The starting design was an 86-residue minibinder modelled against a phage protein, with one binder strand paired alongside a target strand and a helix resting on the neighbouring loops.

Target sequence, possibly one domain of the protein: MKKIPLTAVPNQAISFNAGSSYWKIRLYQNMDMMNADISRDGVIVCHGVRCFGGIPLLQYSRQYRPDYGNFVFDRDADWTLFGDGINLFYLDGAEFAEYQALATRKE

Starting binder: GELARLELVSIERRGDSWYVRLRAVGSGREVTLAITPNSAATLEIEDEDGKDIIVSEVQDPNPERAARNIAKQATKQRVRIRVEQQ

A model of the two together, with the target as the first chain:
């Protein structure tokens, strides 16, 4: 899995290649929560997703399949703690499948 | 390009601008960033594996916050930083 470097600011965009895709993530404060807009290869995959800890940001749709990978915060996103206790991870398709399998066993 | 691990030399306020002086580990070459409320910073960050470049775009109307957090991030990984006024 890949740790995505975040800056402790309320609005930022991060771009990178991972899992044979070019990803762009925009993180922004909306009310009391951080939201994410995510695109893959220039196509919007999600818009306005709430960034809760442990909950993968991407859901199955016409523009997203789980084998592209997914993104998970280790805690509820709080931009004041980016780089200081709150992390965002990219999991490739195999890592995400394992993550989901582990989450199902604990429930 | 010229990715480098940086260390913080100073952060100084001058009027509405915050000046961040950074020094490249190894070469000792210094760079100074001028951060204003209208600045947009682009950081090209080498990932922890050294395999990929992550591009971070920071636009924060609070220049002190931007200056301090850009400096903090630049000390963690090899980076190249560009600051443009909007």
């Amino acid at each position: 899995m890949k740790k995505i470097p975040l800056t402790a600011v309320p609005n930022q965009a991060i771009s990178f290649n991972a899992g044979s895709s070019y990803w762009k993530i925009r993180l922004y404060q909306n009310m009391d929560m951080m939201n994410a807009d995510i695109s893959r290869d220039g196509v919007i995959v999600c818009h306005g997703v709430r960034c809760f800890g442990g909950i993968p940001l991407l859901q199955y749709s016409r523009q997203y399949r789980p084998d592209y990978g997914n993104f998970v915060f280790d805690r509820d996103a709080d931009w004041t703690l980016f780089g200081d206790g709150i992390n965002l991870f990219y999991l490739d398709g195999a890592e995400f499948a394992e993550y989901q399998a582990l989450a199902t066993r604990k429930e | 390009g010229e990715l480098a691990r940086l260390e913080l030399v100073s952060i100084e306020r001058r009027g509405d601008s915050w000046y961040v002086r950074l020094r490249a580990v190894g070469s000792g070459r210094e760079v100074t960033l001028a951060i204003t409320p209208n600045s947009a910073a682009t950081l090209e960050i080498e990932d922890e594996d050294g395999k990929d470049i992550i591009v971070s775009e920071v636009q924060d109307p609070n220049p002190e916050r931007a200056a301090r957090n850009i400096a903090k991030q630049a000390t963690k990984q090899r980076v190249r930083i560009r600051v443009e006024q909007q």

On binder strand 5, Val55 and Glu57 made backbone hydrogen bonds with target Ser15 and Ala13. Binder Ile45 and Ile54 lay against target Pro5, with Ile54 also reaching Phe16, while binder Asp47 and Asp52 formed salt bridges with target Lys2. Farther along, binder Val58 met target Thr7 and Val9, and binder Asp60 also touched Val9. From the binder's helix, Arg65 rested on target Pro10 and Trp79, and Asn69 and Lys76 hydrogen-bonded to the target backbone at Ala8 and Gly83, respectively.

All structures came from a model, and effects on binding were computed from them, not measured. Each design was made from, and compared with, the best one so far, called the parent sequence.

## Design 1

Ser56Phe + Glu57Thr lowered predicted affinity sharply. Where the serine had only grazed the target, Phe56 pressed against its Thr7, Gln12 and Ile14, and Thr57 kept the backbone bond to Ala13. The helix gained some packing, but binder Ile45, Asp52 and Val58 lost their contacts with target Pro5, Lys2 and Thr7, respectively. The ring may have shifted the binder, although neither mutation was tested alone.

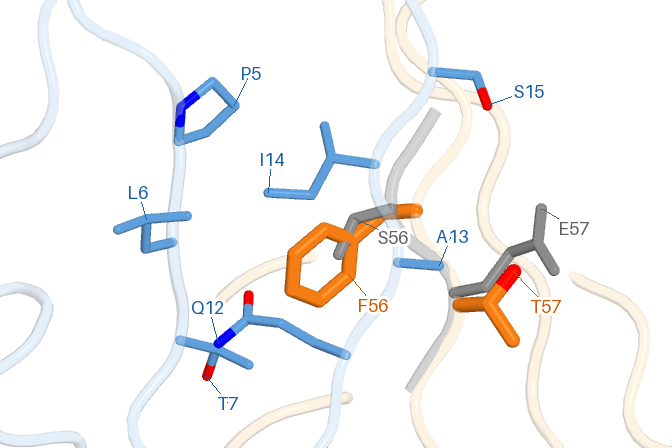
Ser56Phe + Glu57Thr near target Thr7, Gln12, Ala13 and Ile14, with old side chains gray, new ones orange and target residues blue. Throughout, dashed lines are the polar contacts of just the one model drawn; the description keeps to bonds found in a majority of the models.

## Design 2

With Ile54Leu, computed binding was essentially unchanged. The leucine on strand 5 still covered target Pro5 and Phe16 and also reached Ile4 and Ile14. This hydrophobic patch seemed to accept either isomer, with no clear reward for the wider contact, and Ile54 stayed.

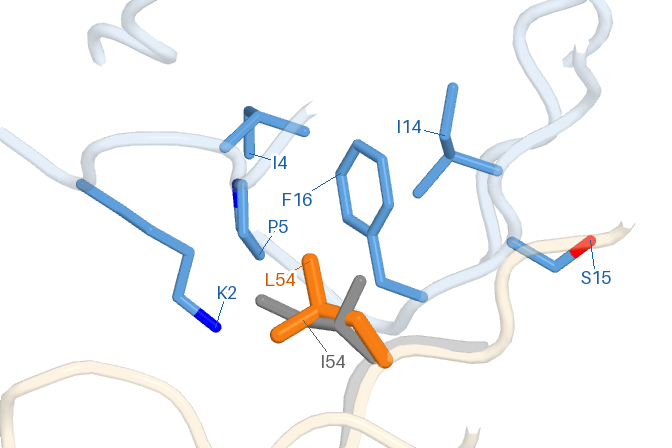
Ile54Leu among target Ile4, Pro5, Ile14 and Phe16.

## Design 3

Asp47Gln + Lys76Asn made the design less likely to bind, by the model. Neutral Gln47, in a binder loop, could not keep the salt bridge to target Lys2, and the shorter Asn76 on the helix no longer reached the backbone of target Gly83. Either loss could have outweighed the new packing between binder Asp60 and target Pro10.

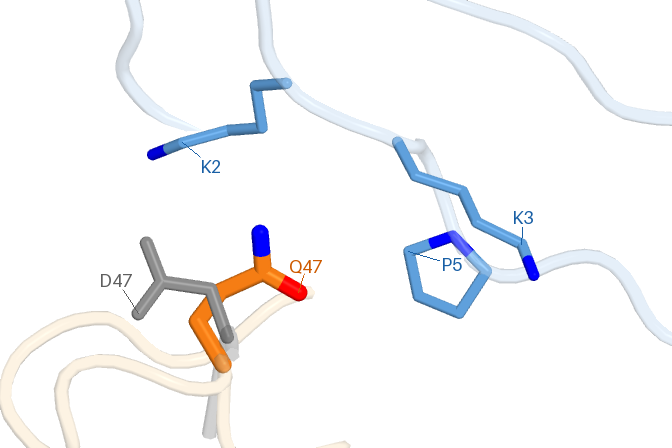
Asp47Gln beside target Lys2, Lys3 and Pro5.

## Design 4

Predicted affinity decreased with Glu48Asp. This loop residue had only glancing contact with target Lys3 before and after, so the contacts did not explain the result. One possibility is that a shorter acidic side chain was less able to approach the lysine.

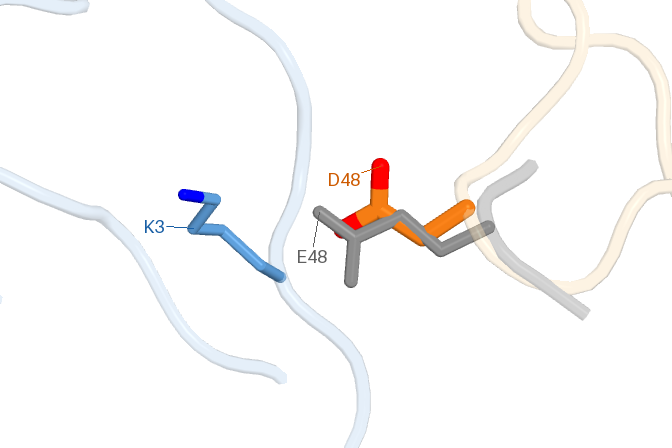
Glu48Asp next to target Lys3.

## Design 5

Ala74Ile brought computed binding down. Neither residue at this helix position made lasting contact with the target. Elsewhere, binder Gln59 gained a backbone bond to target Asn11, and binder Asp60 replaced Arg65 against target Pro10. Any effect was probably indirect, perhaps from a bulky, branched side chain altering how the helix sat within the binder.

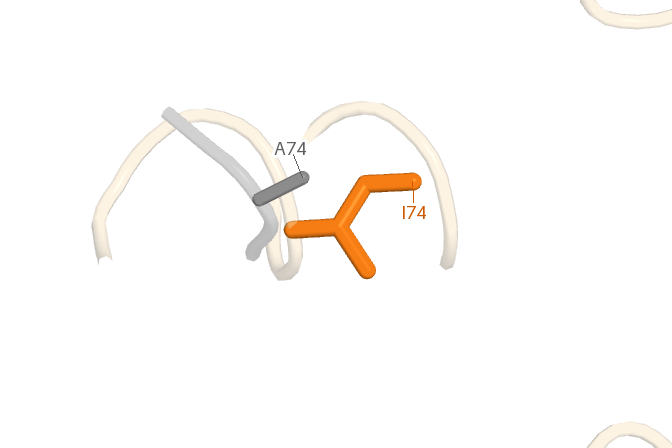
Ala74Ile, with no target residue near enough to be shown.

## Design 6

For Asp60Val, predicted affinity was lower. The aspartate, in the loop after strand 5, had leaned on target Val9, whereas the valine found no stable partner. Binder Arg65 also came away from target Pro10. A hydrophobic neighbour on the target was apparently not reason enough to put a hydrophobic residue in this loop.

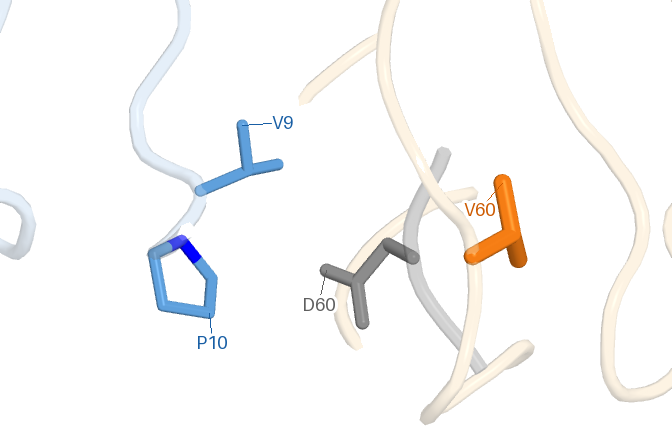
Asp60Val near target Val9 and Pro10.

## Design 7

With Val55Met, predicted affinity increased, and this design became the parent sequence. The backbone bond from position 55 to target Ser15 persisted. Binder Gln59 gained a backbone bond to target Asn11, and binder Asp60 took over from Arg65 on target Pro10. The same rearrangement had accompanied a decrease in design 5, however, so it could not by itself account for methionine's advantage.

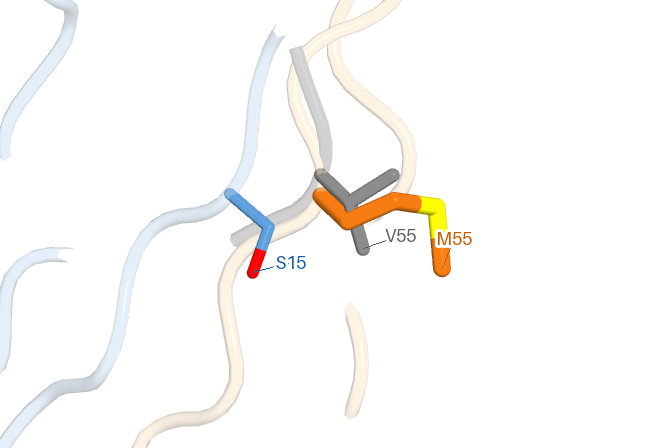
Val55Met alongside target Ser15.

## Design 8

Computed binding went down steeply with Asp60Thr. The threonine gave up the aspartate's contact with target Pro10, binder Val58 left target Thr7, and the backbone bond between binder Gln59 and target Asn11 disappeared. Threonine, like valine, branches close to the backbone, which may have distorted the loop and loosened the end of strand 5.

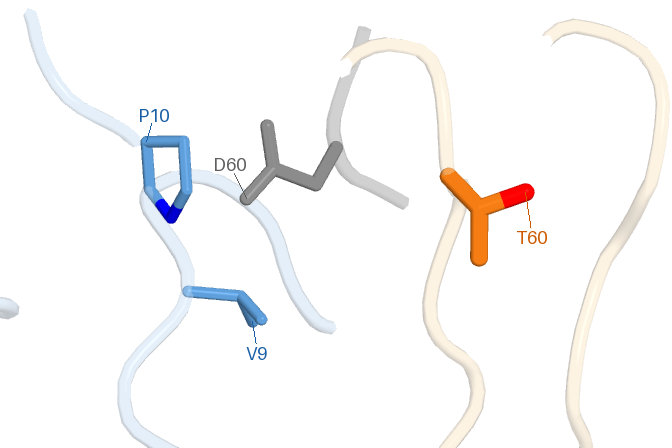
Asp60Thr with target Val9 and Pro10.

## Design 9

Asn69Ala made the design more likely to bind, by the model, and was carried forward with Met55. Alanine lost the hydrogen bond to the backbone of target Ala8 but still sat against that residue. Binder Arg65 returned to target Pro10 in place of Asp60, and binder Lys76 settled against target Gly83, while Gln59 lost its bond to target Asn11. A small residue that favors helices plausibly let this one fit more closely, outweighing the lost hydrogen bonds.

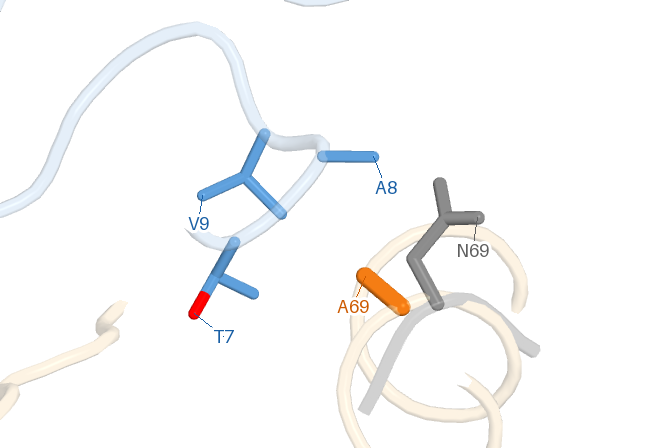
Asn69Ala facing target Thr7, Ala8 and Val9.

## Design 10

Ile45Tyr + Ala69Tyr gave a much lower predicted affinity. On strand 4, Tyr45 only brushed target Pro5, where isoleucine had packed. Tyr69 traded target Ala8 for packing and a hydrogen bond with Thr7. Binder Asp52 moved from target Lys2 to Asn17, Ile54 picked up target Ile14, and Glu48 lost a salt bridge to target Lys3 that the parent sequence had made. Either large ring could have pushed the binder out of position.

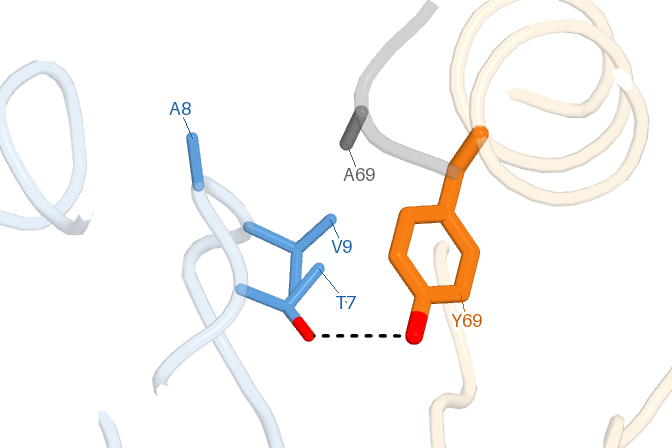
Ala69Tyr beside target Thr7, Ala8 and Val9.

## Design 11

Computed binding went up with Ser17Thr + Gln73Arg, and both mutations entered the parent sequence. Position 17, on binder strand 2, had no persistent target contact in either form. On the helix, Gln73 had merely skimmed target Pro5, Leu6 and Thr7, whereas Arg73 lay against Pro5 and hydrogen-bonded to the Leu6 backbone. Arginine's long stem and hydrogen-donating tip suit such a loop, making it the likelier contributor, though it was never tested separately.

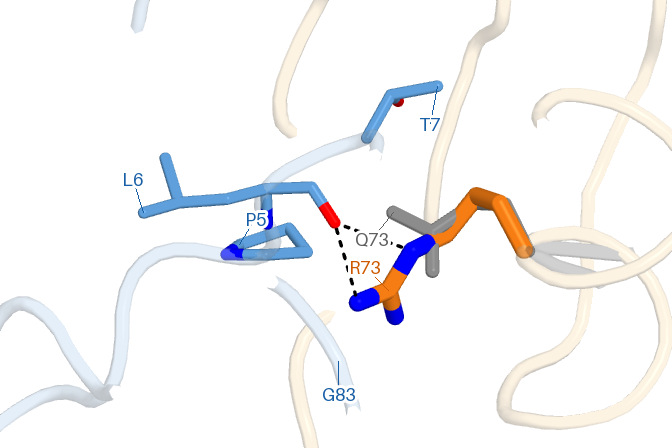
Gln73Arg near target Pro5, Leu6, Thr7 and Gly83.

## Design 12

Asp60Glu decreased predicted affinity. In the parent sequence, the aspartate was only lightly in touch with target Val9 and Pro10. Glutamate packed against Val9, and binder Glu57 and Gln59 added contacts with target Ala13 and Asn11, but binder Val58 again lost target Thr7. Since the charge was preserved, side-chain length seemed to matter here.

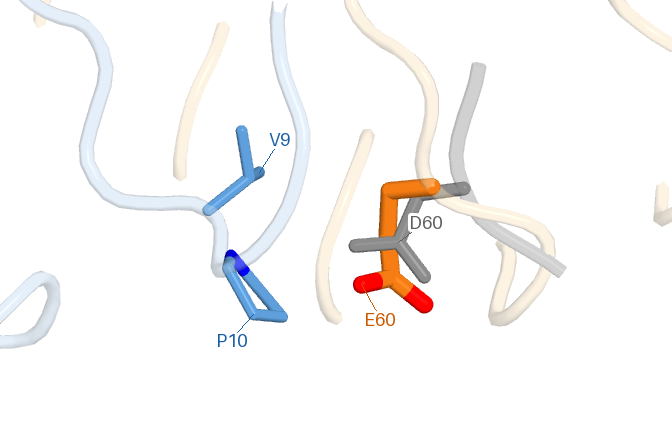
Asp60Glu next to target Val9 and Pro10.

## Design 13

Glu57Ile left predicted affinity about where it was and was not kept. The hydrogen bond to target Ala13 survived, as expected for a bond between backbones. This strand position did not appear to depend on a negative charge.

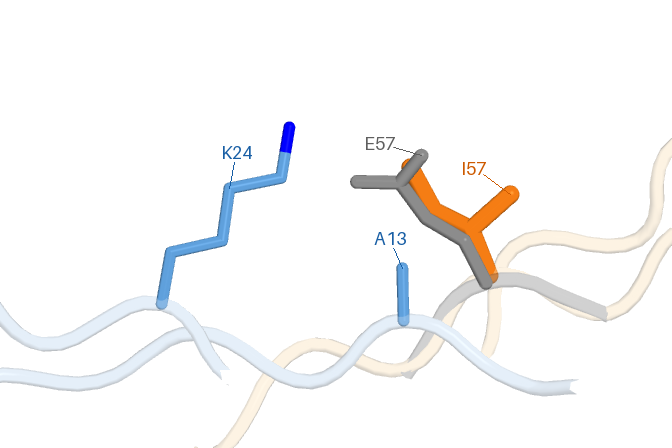
Glu57Ile with target Ala13 and Lys24.

## Design 14

By the model, Met55Leu + Asp60Pro was far less likely to bind. Leu55 maintained the backbone bond with target Ser15, but Pro60 lacked even the aspartate's faint contacts, and binder Arg65 slipped off target Pro10. Proline's rigid backbone was the stronger suspect, given the other results at position 60, but a cost from leucine could not be excluded.

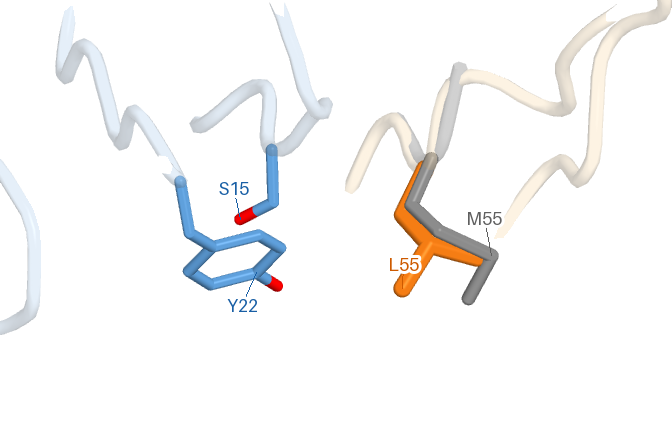
Met55Leu near target Ser15 and Tyr22.

## Design 15

Predicted affinity fell a long way with Val58Tyr + Lys76Tyr. Tyr58 retained the strand's contacts with target Thr7 and Val9 and added Gln12. Tyr76 lost the lysine's hydrogen bond and packing at target Gly83, and binder Ala69 lifted off target Ala8. The helix seemed to have been unseated, by either tyrosine or both.

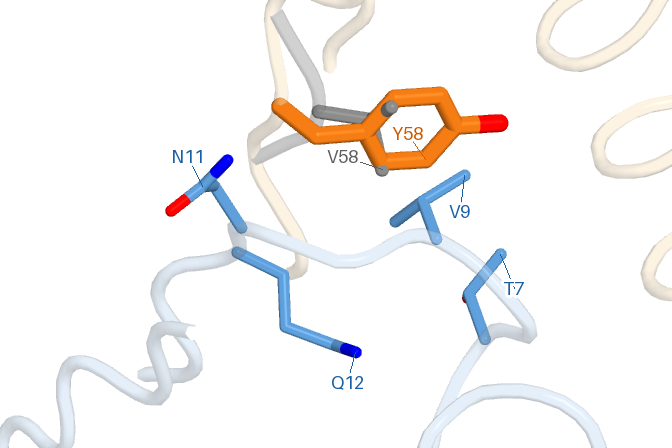
Val58Tyr among target Thr7, Val9, Asn11 and Gln12.

## Design 16

Met55Phe made no appreciable difference to computed binding, so methionine remained. The backbone bond to target Ser15 was preserved. Position 55 appeared to have room for a large hydrophobic side chain, whether flexible or aromatic.

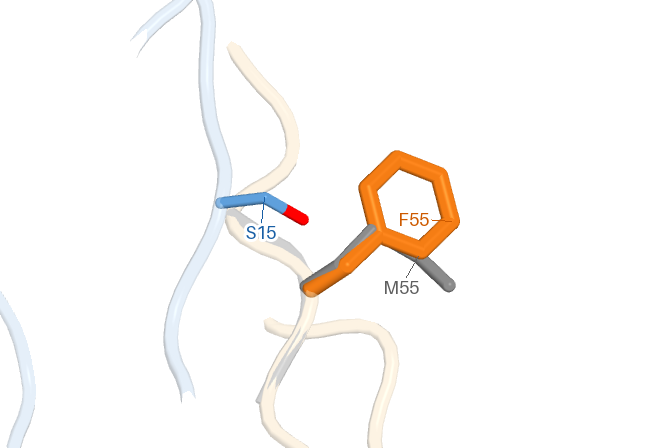
Met55Phe beside target Ser15.

## Design 17

With Ala69Leu + Lys76Leu, predicted affinity was far lower. In the parent sequence, these helix residues had held target Ala8 and Gly83. The model could not place the mutant reliably, so its contacts could not be read. Crowding at position 69 and loss of the lysine's hydrogen bond were both plausible causes.

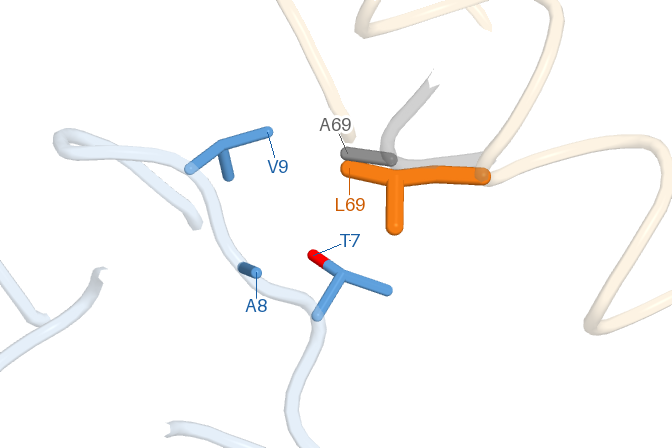
Ala69Leu with target Thr7, Ala8 and Val9.

## The resulting binder

Design 11 ranked best overall, carrying Ser17Thr + Val55Met + Asn69Ala + Gln73Arg. Its predicted affinity was much higher than that of the starting design. The interface was modelled with confidence and included salt bridges absent at the start, from binder Glu48 to target Lys3 and from binder Lys72 to target Asp84.

Final binder: GELARLELVSIERRGDTWYVRLRAVGSGREVTLAITPNSAATLEIEDEDGKDIIMSEVQDPNPERAARAIAKRATKQRVRIRVEQQ

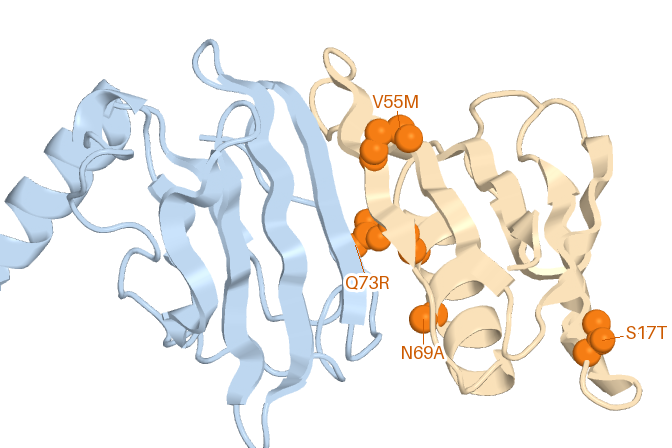
The whole final complex, with the target pale blue, the binder pale orange and side chains that differ from the start as orange spheres.

## What the predictions favor

The predictions favor a binder strand that pairs through positions 55 and 57 with the backbone of target Ser15 and Ala13. Methionine or phenylalanine suits 55, and glutamate or isoleucine suits 57. Aliphatic side chains supply the nearby packing: Ile45 on target Pro5, isoleucine or leucine at 54 on Pro5 and Phe16, and Val58 on Thr7 and Val9. Acidic binder residues at 47, 48 and 52 complement target Lys2 and Lys3, with glutamate preferred over aspartate at 48.

On the binder's helix, the favored pattern is a small residue at 69 against target Ala8, surrounded by long, basic ones: Arg65 on target Pro10 and Trp79, Lys72 by Asp84, Arg73 at Pro5 and Leu6, and Lys76 at Gly83.

The predictions argue against replacing binder Asp60 or putting isoleucine at 74, despite how little these positions touch the target. Aromatic residues at 45, 56 or 58, bulk at 69 and loss of Lys76 also look unfavorable, though each was seen only alongside another mutation. New contacts generally did not raise predicted affinity when larger side chains gained them at the expense of existing ones.